# A nanobody against a LuxR-type regulator

The starting design is a 125-residue nanobody that sits against helices and a connecting loop of its target, a LuxR C-terminal-related transcriptional regulator from Sutterellaceae. Every structure and outcome here comes from prediction, not experiment.

Target sequence: MNLYSQLTEHQKKVVSLVAKGLTCSIIGERLGKSRRTIERHRGNVLRILRVDTPEELNNILAQISNGS

Starting nanobody: QVQLQESGGGLVQAGGSLRLSCAASGRTISDYSMGWFRQAPGKEREFVAAISGYSGRTKYVDSVKGRFTISRDNSKNTVYLEMNSLKPEDTAVYYCGARESFGGSRDDFSGVDYWGQGTQVTVSS

This is the structural model for those sequences.
């Protein structure tokens, strides 16, 4: 079971916006949440995925798109 | 915005052990890669060890592998350096450093955002 499948739908939405390069401030505006709330959500997702960099995140998401 | 305070340094005999602590305040370190660096008199500050903010992956300079262990306790907002089998050449001021894990550059610890004031470690023969 890959780690991405363990994310909630909200977490998947946050990580997709993060992967597109949006700042936590902009993501917060889109989702009706504060920048700090999005920072916390992003951190939780990145820890679940064990990802430290945008490049690593995009690699994981690309693999999931191809195999899922 | 992050303040770092090192502690746990001191004088120790060769072969001995010390545990350094770096307590952070201002913000949680859970989103930061944390590292230890050291500077001996007349030398440049050198990388010692690092732990990534999200993955928990660790990295060590070759001279300390097998002897030093970096760890973090996010509930205490603290990072540690456990130093075993100490040698006189480990004598230095040890600094804690923090860098945001995500959205920063690719090169681990080339761009430390916050530094502590340092703690002296002296290893006598």

Numbering runs sequentially along each chain, without an antibody scheme. Substitutions are always in the binder.

In CDR1, the binder's D31 and the backbone of S30 hold the target's R47, while binder R27 sits near the like-charged target R36. In CDR2, S52, Y54, S55 and R57 gather around the target's D52. From CDR3, F102 rests on a largely hydrophobic patch that includes the target's V18, L46, P54 and L57. This design is the current lead as the rounds begin.

## The aromatic pair and the CDR3 tip

Does Y54V+F102S make the binder less effective? Yes, it is predicted to be far less effective. Y54 lies across the target's G43, L46, R47, V51 and D52, and F102 covers the neighboring patch. With both rings gone, no reliable pose emerges, probably because valine and serine bury much less surface.

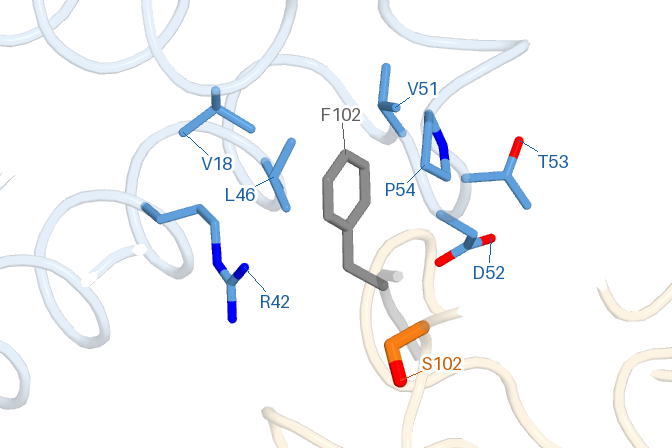
F102S overlaid on the earlier pose near target V18, L46 and P54, with the old side chain gray, the new one orange and target residues blue. Only one of the repeated predictions is pictured each time, with dashes for its possible hydrogen bonds; the discussion ignores those that don't recur across predictions.

Does S101R+F102Y tend to improve or spoil binding? It tends to spoil predicted binding, and the pose becomes uncertain. S101 only grazes the target's D52. Arginine adds bulk there, while tyrosine brings a hydroxyl to a greasy patch, and either could be responsible.

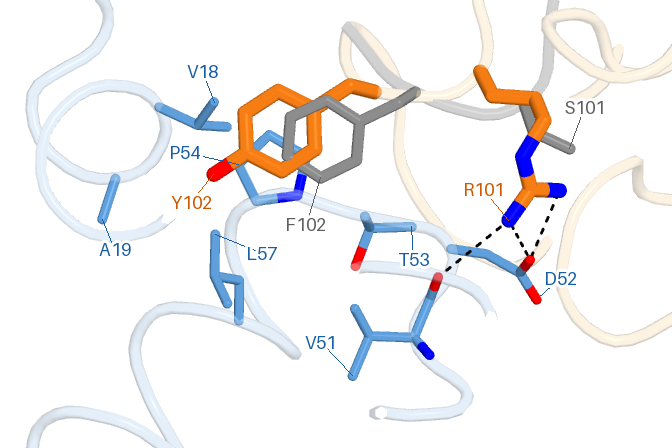
S101R and F102Y near target V18, D52, P54 and L57.

Does S101N+G103S weaken binding? Yes, the model says it does. The original residues just brush the target's D52 and P54, respectively, and the variant has no dependable placement. Such light contacts do not explain the loss.

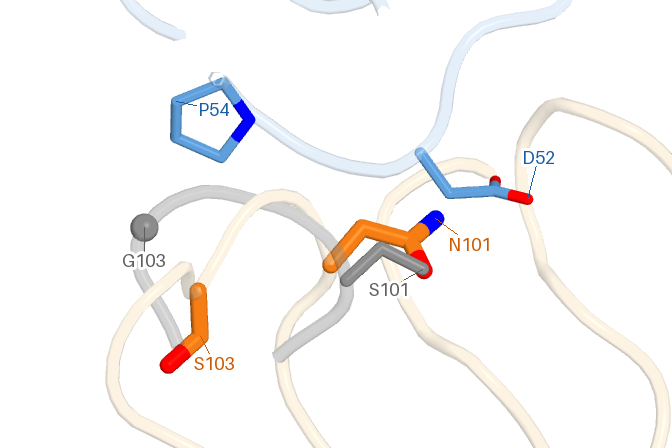
S101N and G103S beside target D52 and P54.

## CDR2 and the target's loop

What does S52K+Y54N do to binding? It leaves predicted binding about the same. K52 leans on the target's D52 where serine made a hydrogen bond. N54 gives up G43 but keeps the backbone bond to D52, reaches R50 and hydrogen-bonds to the backbone of V51.

Elsewhere, binder G103 gains a backbone bond to target D52 and binder R106 a salt bridge to target E56, while S55 and F102 lose their packing on the target's R50 and R42. Gains and losses seem to cancel, and the starting design remains the current lead.

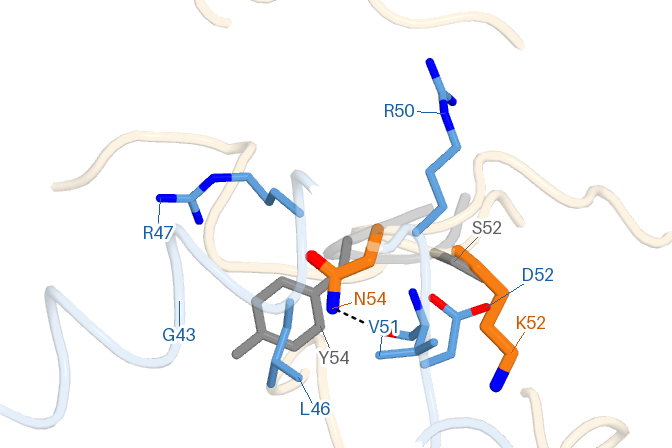
S52K and Y54N near target L46, R47, R50, V51 and D52.

Does S52N+S55R+G103L leave affinity intact? No, predicted affinity drops sharply, with no convincing pose. Both serines hydrogen-bond to the target's D52, and S55 also sits against its R50. Arginine at 55 may crowd and repel R50, though the other two substitutions add bulk as well.

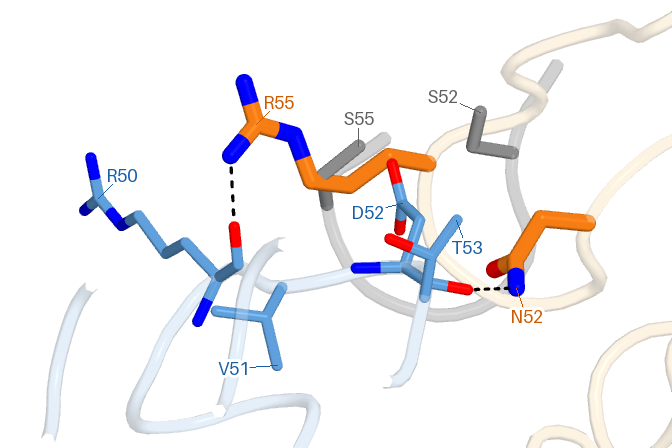
S52N and S55R beside target R50, V51, D52 and T53.

## CDR1 and the length of CDR3

Does S30D+S101V+F102Y damage binding? It does; modelled binding suffers badly and the pose is unresolved. S30 binds the target's R47 through its backbone, which aspartate could in principle also do. Suspicion falls on the CDR3 tip, where tyrosine again replaces F102, but nothing separates the three effects.

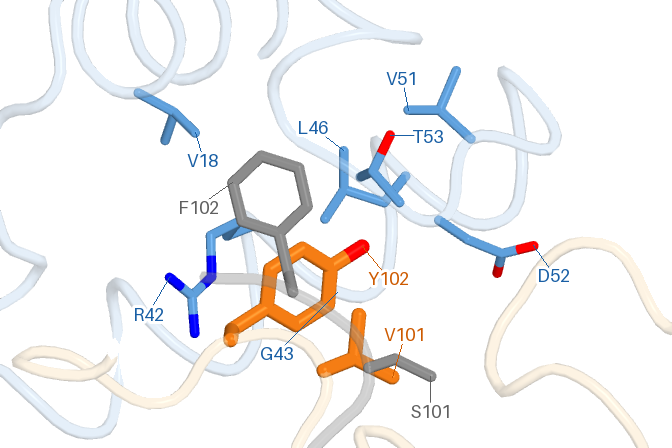
S101V and F102Y overlaid on the earlier pose near target V18, R42, L46 and D52.

Does I29V+R106Y+D113E make the binder less effective? Yes, less effective by prediction, with no trustworthy placement. None of these residues steadily touches the target in the current lead, so the contacts offer no explanation. An effect on loop shape is possible.

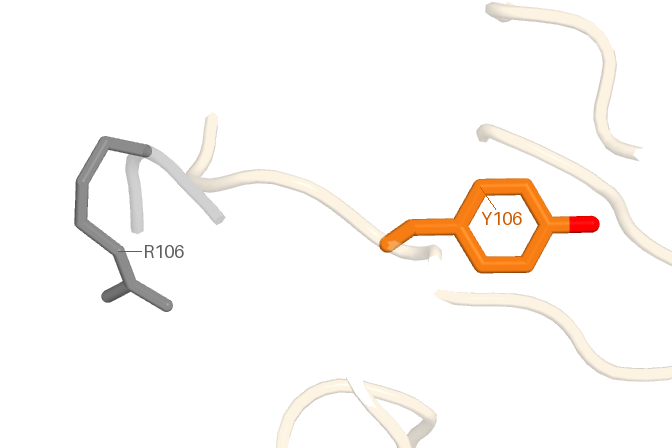
R106Y overlaid on the earlier pose, with no target residue close enough to draw.

## The residues surrounding target D52

Does Y54W+S55R+F102Y tend to improve or spoil binding? It spoils predicted binding severely, leaving no clear pose. Both packing rings change, and the serine hydroxyl at 55, suited to bonding with the target's D52, disappears. S55R and F102Y have each appeared in weaker variants already, so this says little about tryptophan at 54.

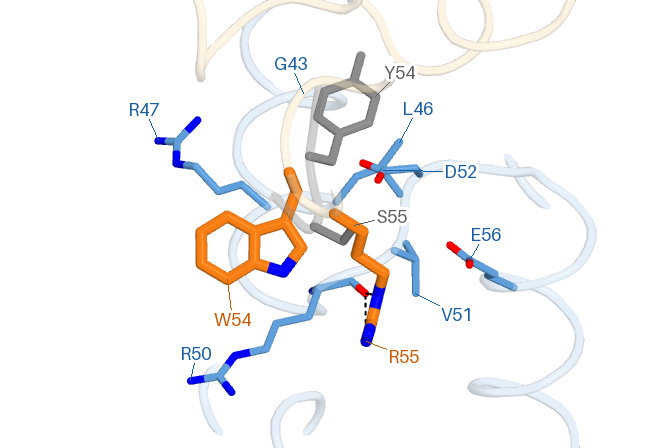
Y54W and S55R near target L46, R47, R50 and D52.

Does S101G+G103S weaken binding? No, it is predicted to strengthen it, and this becomes the current lead. G101 still skims the target's D52, and S103 lightly meets D52 and T53 as well as P54. Binder Y54 stops packing on target V51, and F102 on target R42, so the contacts hardly explain the gain.

The third round is more informative. It also carries G103S and differs only in having asparagine at 101. Alongside S103, then, glycine is preferred to asparagine, perhaps because it lets the loop turn more easily.

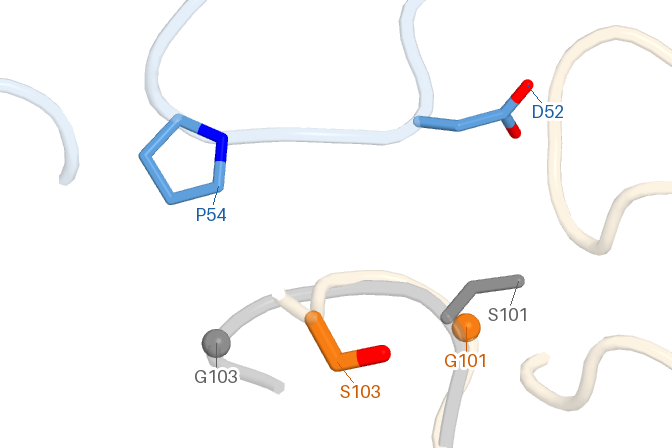
S101G and G103S beside target D52 and P54.

What does G53L+Y54S+R106K do to binding? It greatly impairs computed binding, and the pose is in doubt. Serine removes the ring lying on the target's G43, L46 and R47, while leucine adds bulk close to its D52. R106 only brushes the target's T53 and E56, so CDR2 is the likelier cause.

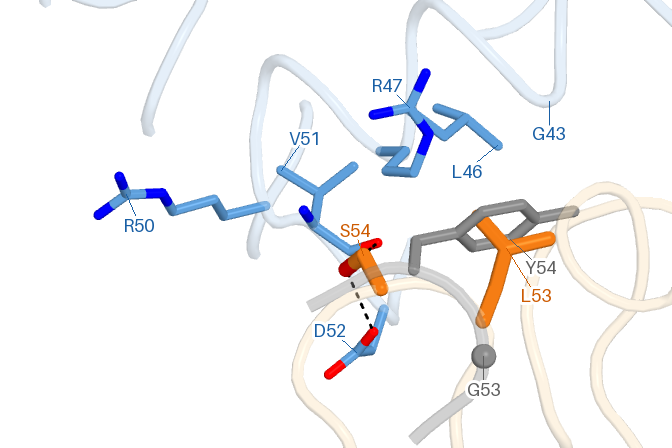
G53L and Y54S near target G43, L46, R47 and D52.

## The rim, from target R47 to P54

Does D31E+G104Y leave affinity intact? No, expected affinity falls steeply and no reliable pose remains. Glutamate keeps the charge that pairs D31 with the target's R47, but its extra length may upset the geometry. Tyrosine could also be too bulky where G104 skims the target's T53.

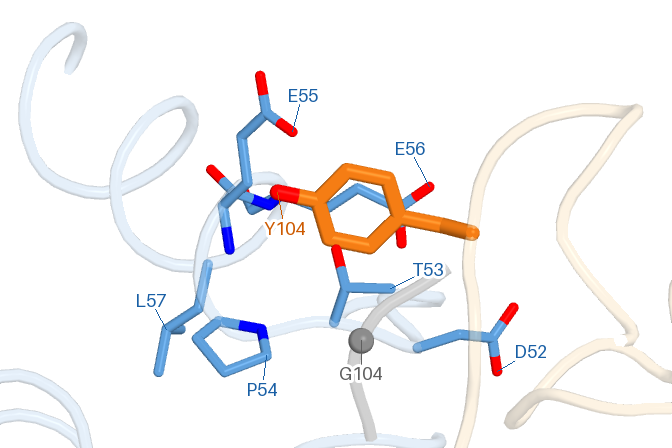
G104Y overlaid on the earlier pose near target T53, P54, E55 and E56.

Does D31E+Y54V+E100Q damage binding? It does; predicted binding suffers heavily, without a settled pose. E100 has no lasting target contact, whereas D31 and Y54 both engage the target's R47. Altering its charge partner and its packing partner together plausibly loosens that side of the interface.

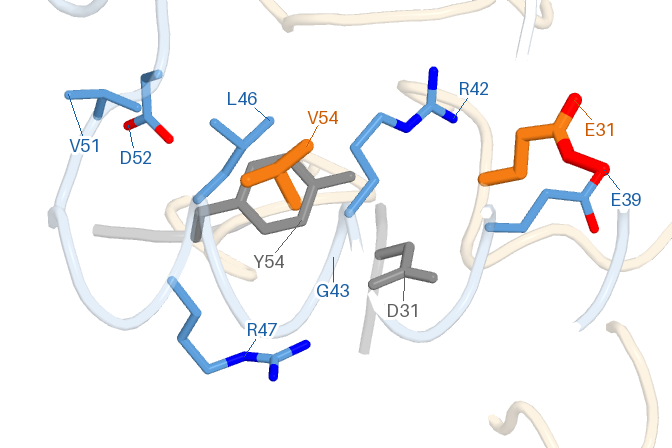
D31E and Y54V near target G43, L46, R47 and D52.

Does S55P+S103Q make the binder less effective? Yes, far less effective in the model, which cannot place it with confidence. S55 bonds to the target's D52 through both backbone and side chain, and proline has neither an amide hydrogen nor a hydroxyl to donate. Glutamine may also crowd the spot where S103 approaches target D52, T53 and P54.

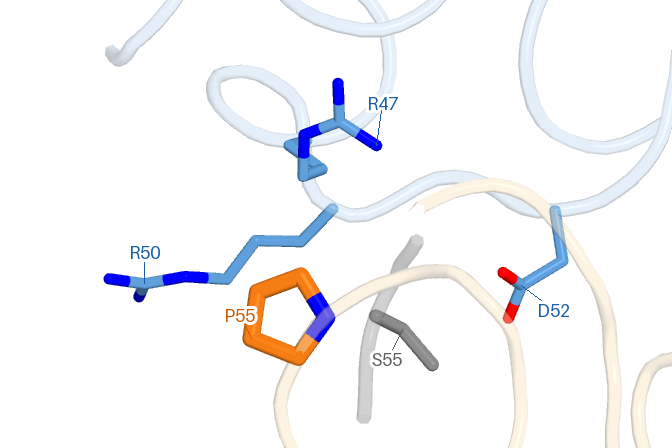
S55P overlaid on the earlier pose beside target R47, R50 and D52.

Does S30N+G104Q tend to improve or spoil binding? It tends to improve predicted binding, and both substitutions join the current lead. N30 keeps the backbone hydrogen bond to the target's R47. Q104 lightly touches the target's P54 as well as T53, which the glycine already skimmed. That extra reach may help, but the contact changes are too small to assign credit.

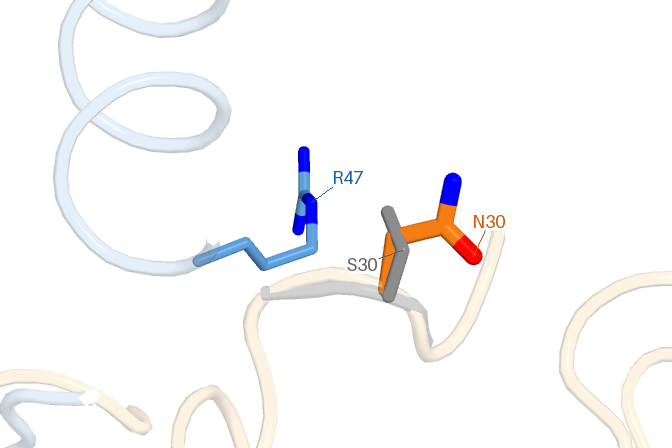
S30N beside target R47.

## The hydrophobic patch and the R47 side

Does F102W+S105N+F109W weaken binding? No, it strengthens modelled binding, and all three are carried forward. W102 keeps the phenylalanine's contacts and regains the target's R42. N105 grazes target T53, while W109 makes no steady contact with the target.

Nearby, binder Q104 now packs against target P54, and binder R106 forms a salt bridge with target D52. A broader ring covering the patch more fully is a reasonable explanation, although W102 is never tested alone.

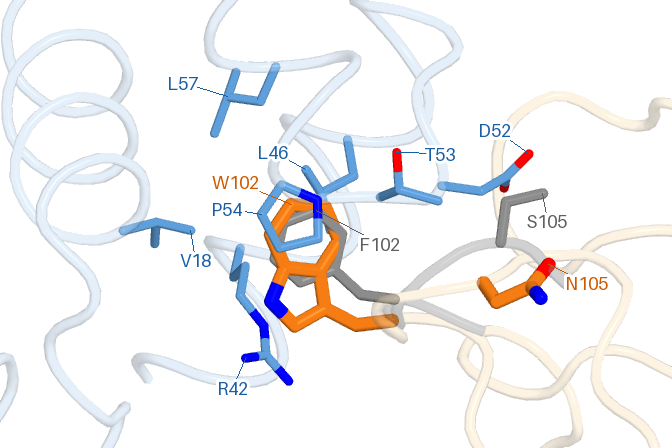
F102W and S105N near target V18, R42, L46, P54 and L57.

What does D31I+G53R do to binding? It strongly impairs predicted binding and leaves the pose uncertain. Isoleucine cannot form D31's salt bridge with the target's R47. Arginine puts a long, positive side chain where G53 just touches that same R47 and target D52, so crowding and repulsion may add to the loss.

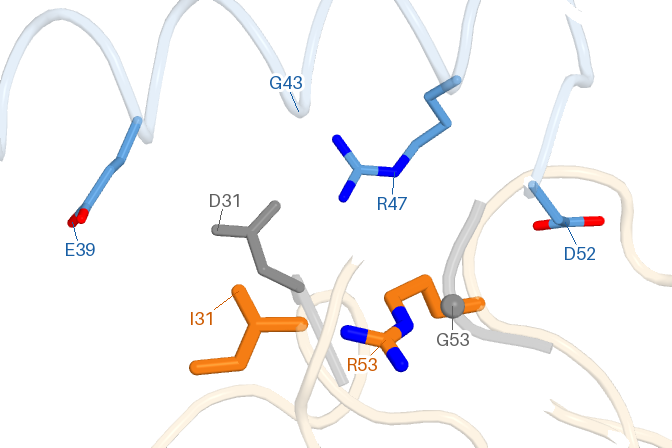
D31I and G53R near target E39, G43, R47 and D52.

## What this target wants

The best design overall comes from round fifteen and carries S30N+S101G+F102W+G103S+G104Q+S105N+F109W. It is predicted to bind far better than the start, with a confidently modelled interface.

Final nanobody: QVQLQESGGGLVQAGGSLRLSCAASGRTINDYSMGWFRQAPGKEREFVAAISGYSGRTKYVDSVKGRFTISRDNSKNTVYLEMNSLKPEDTAVYYCGAREGWSQNRDDWSGVDYWGQGTQVTVSS

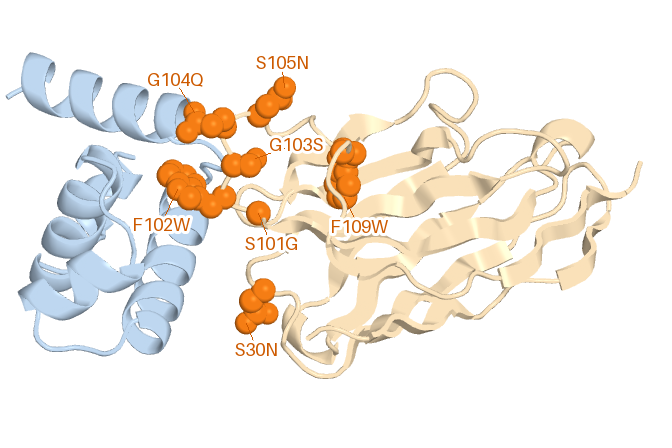
The final complex, with the target pale blue, the binder pale orange and side chains that differ from the start as orange spheres.

The predictions favor a large aromatic at binder position 102, tryptophan in the best design, over the target's V18, R42, L46, P54 and L57. Binder Y54 covers the adjoining G43, L46 and R47, though asparagine holds level when paired with K52.

They also favor surrounding the target's D52 with polar partners: the binder's S52 and S55 side chains, the backbones of 54, 55 and 103, and R106. Binder R57 and R106 pair with the target's E56, while the short, acidic D31 and the backbone of N30 hold its R47. Glycine at 101 and serine at 103 suit the CDR3 tip, with Q104 against the target's P54.

The predictions discourage replacing D31, enlarging G53, or using valine or serine at 54, arginine or proline at 55, and serine or tyrosine at 102. Each of these appears only in combination with other substitutions, so they are cautions rather than isolated effects.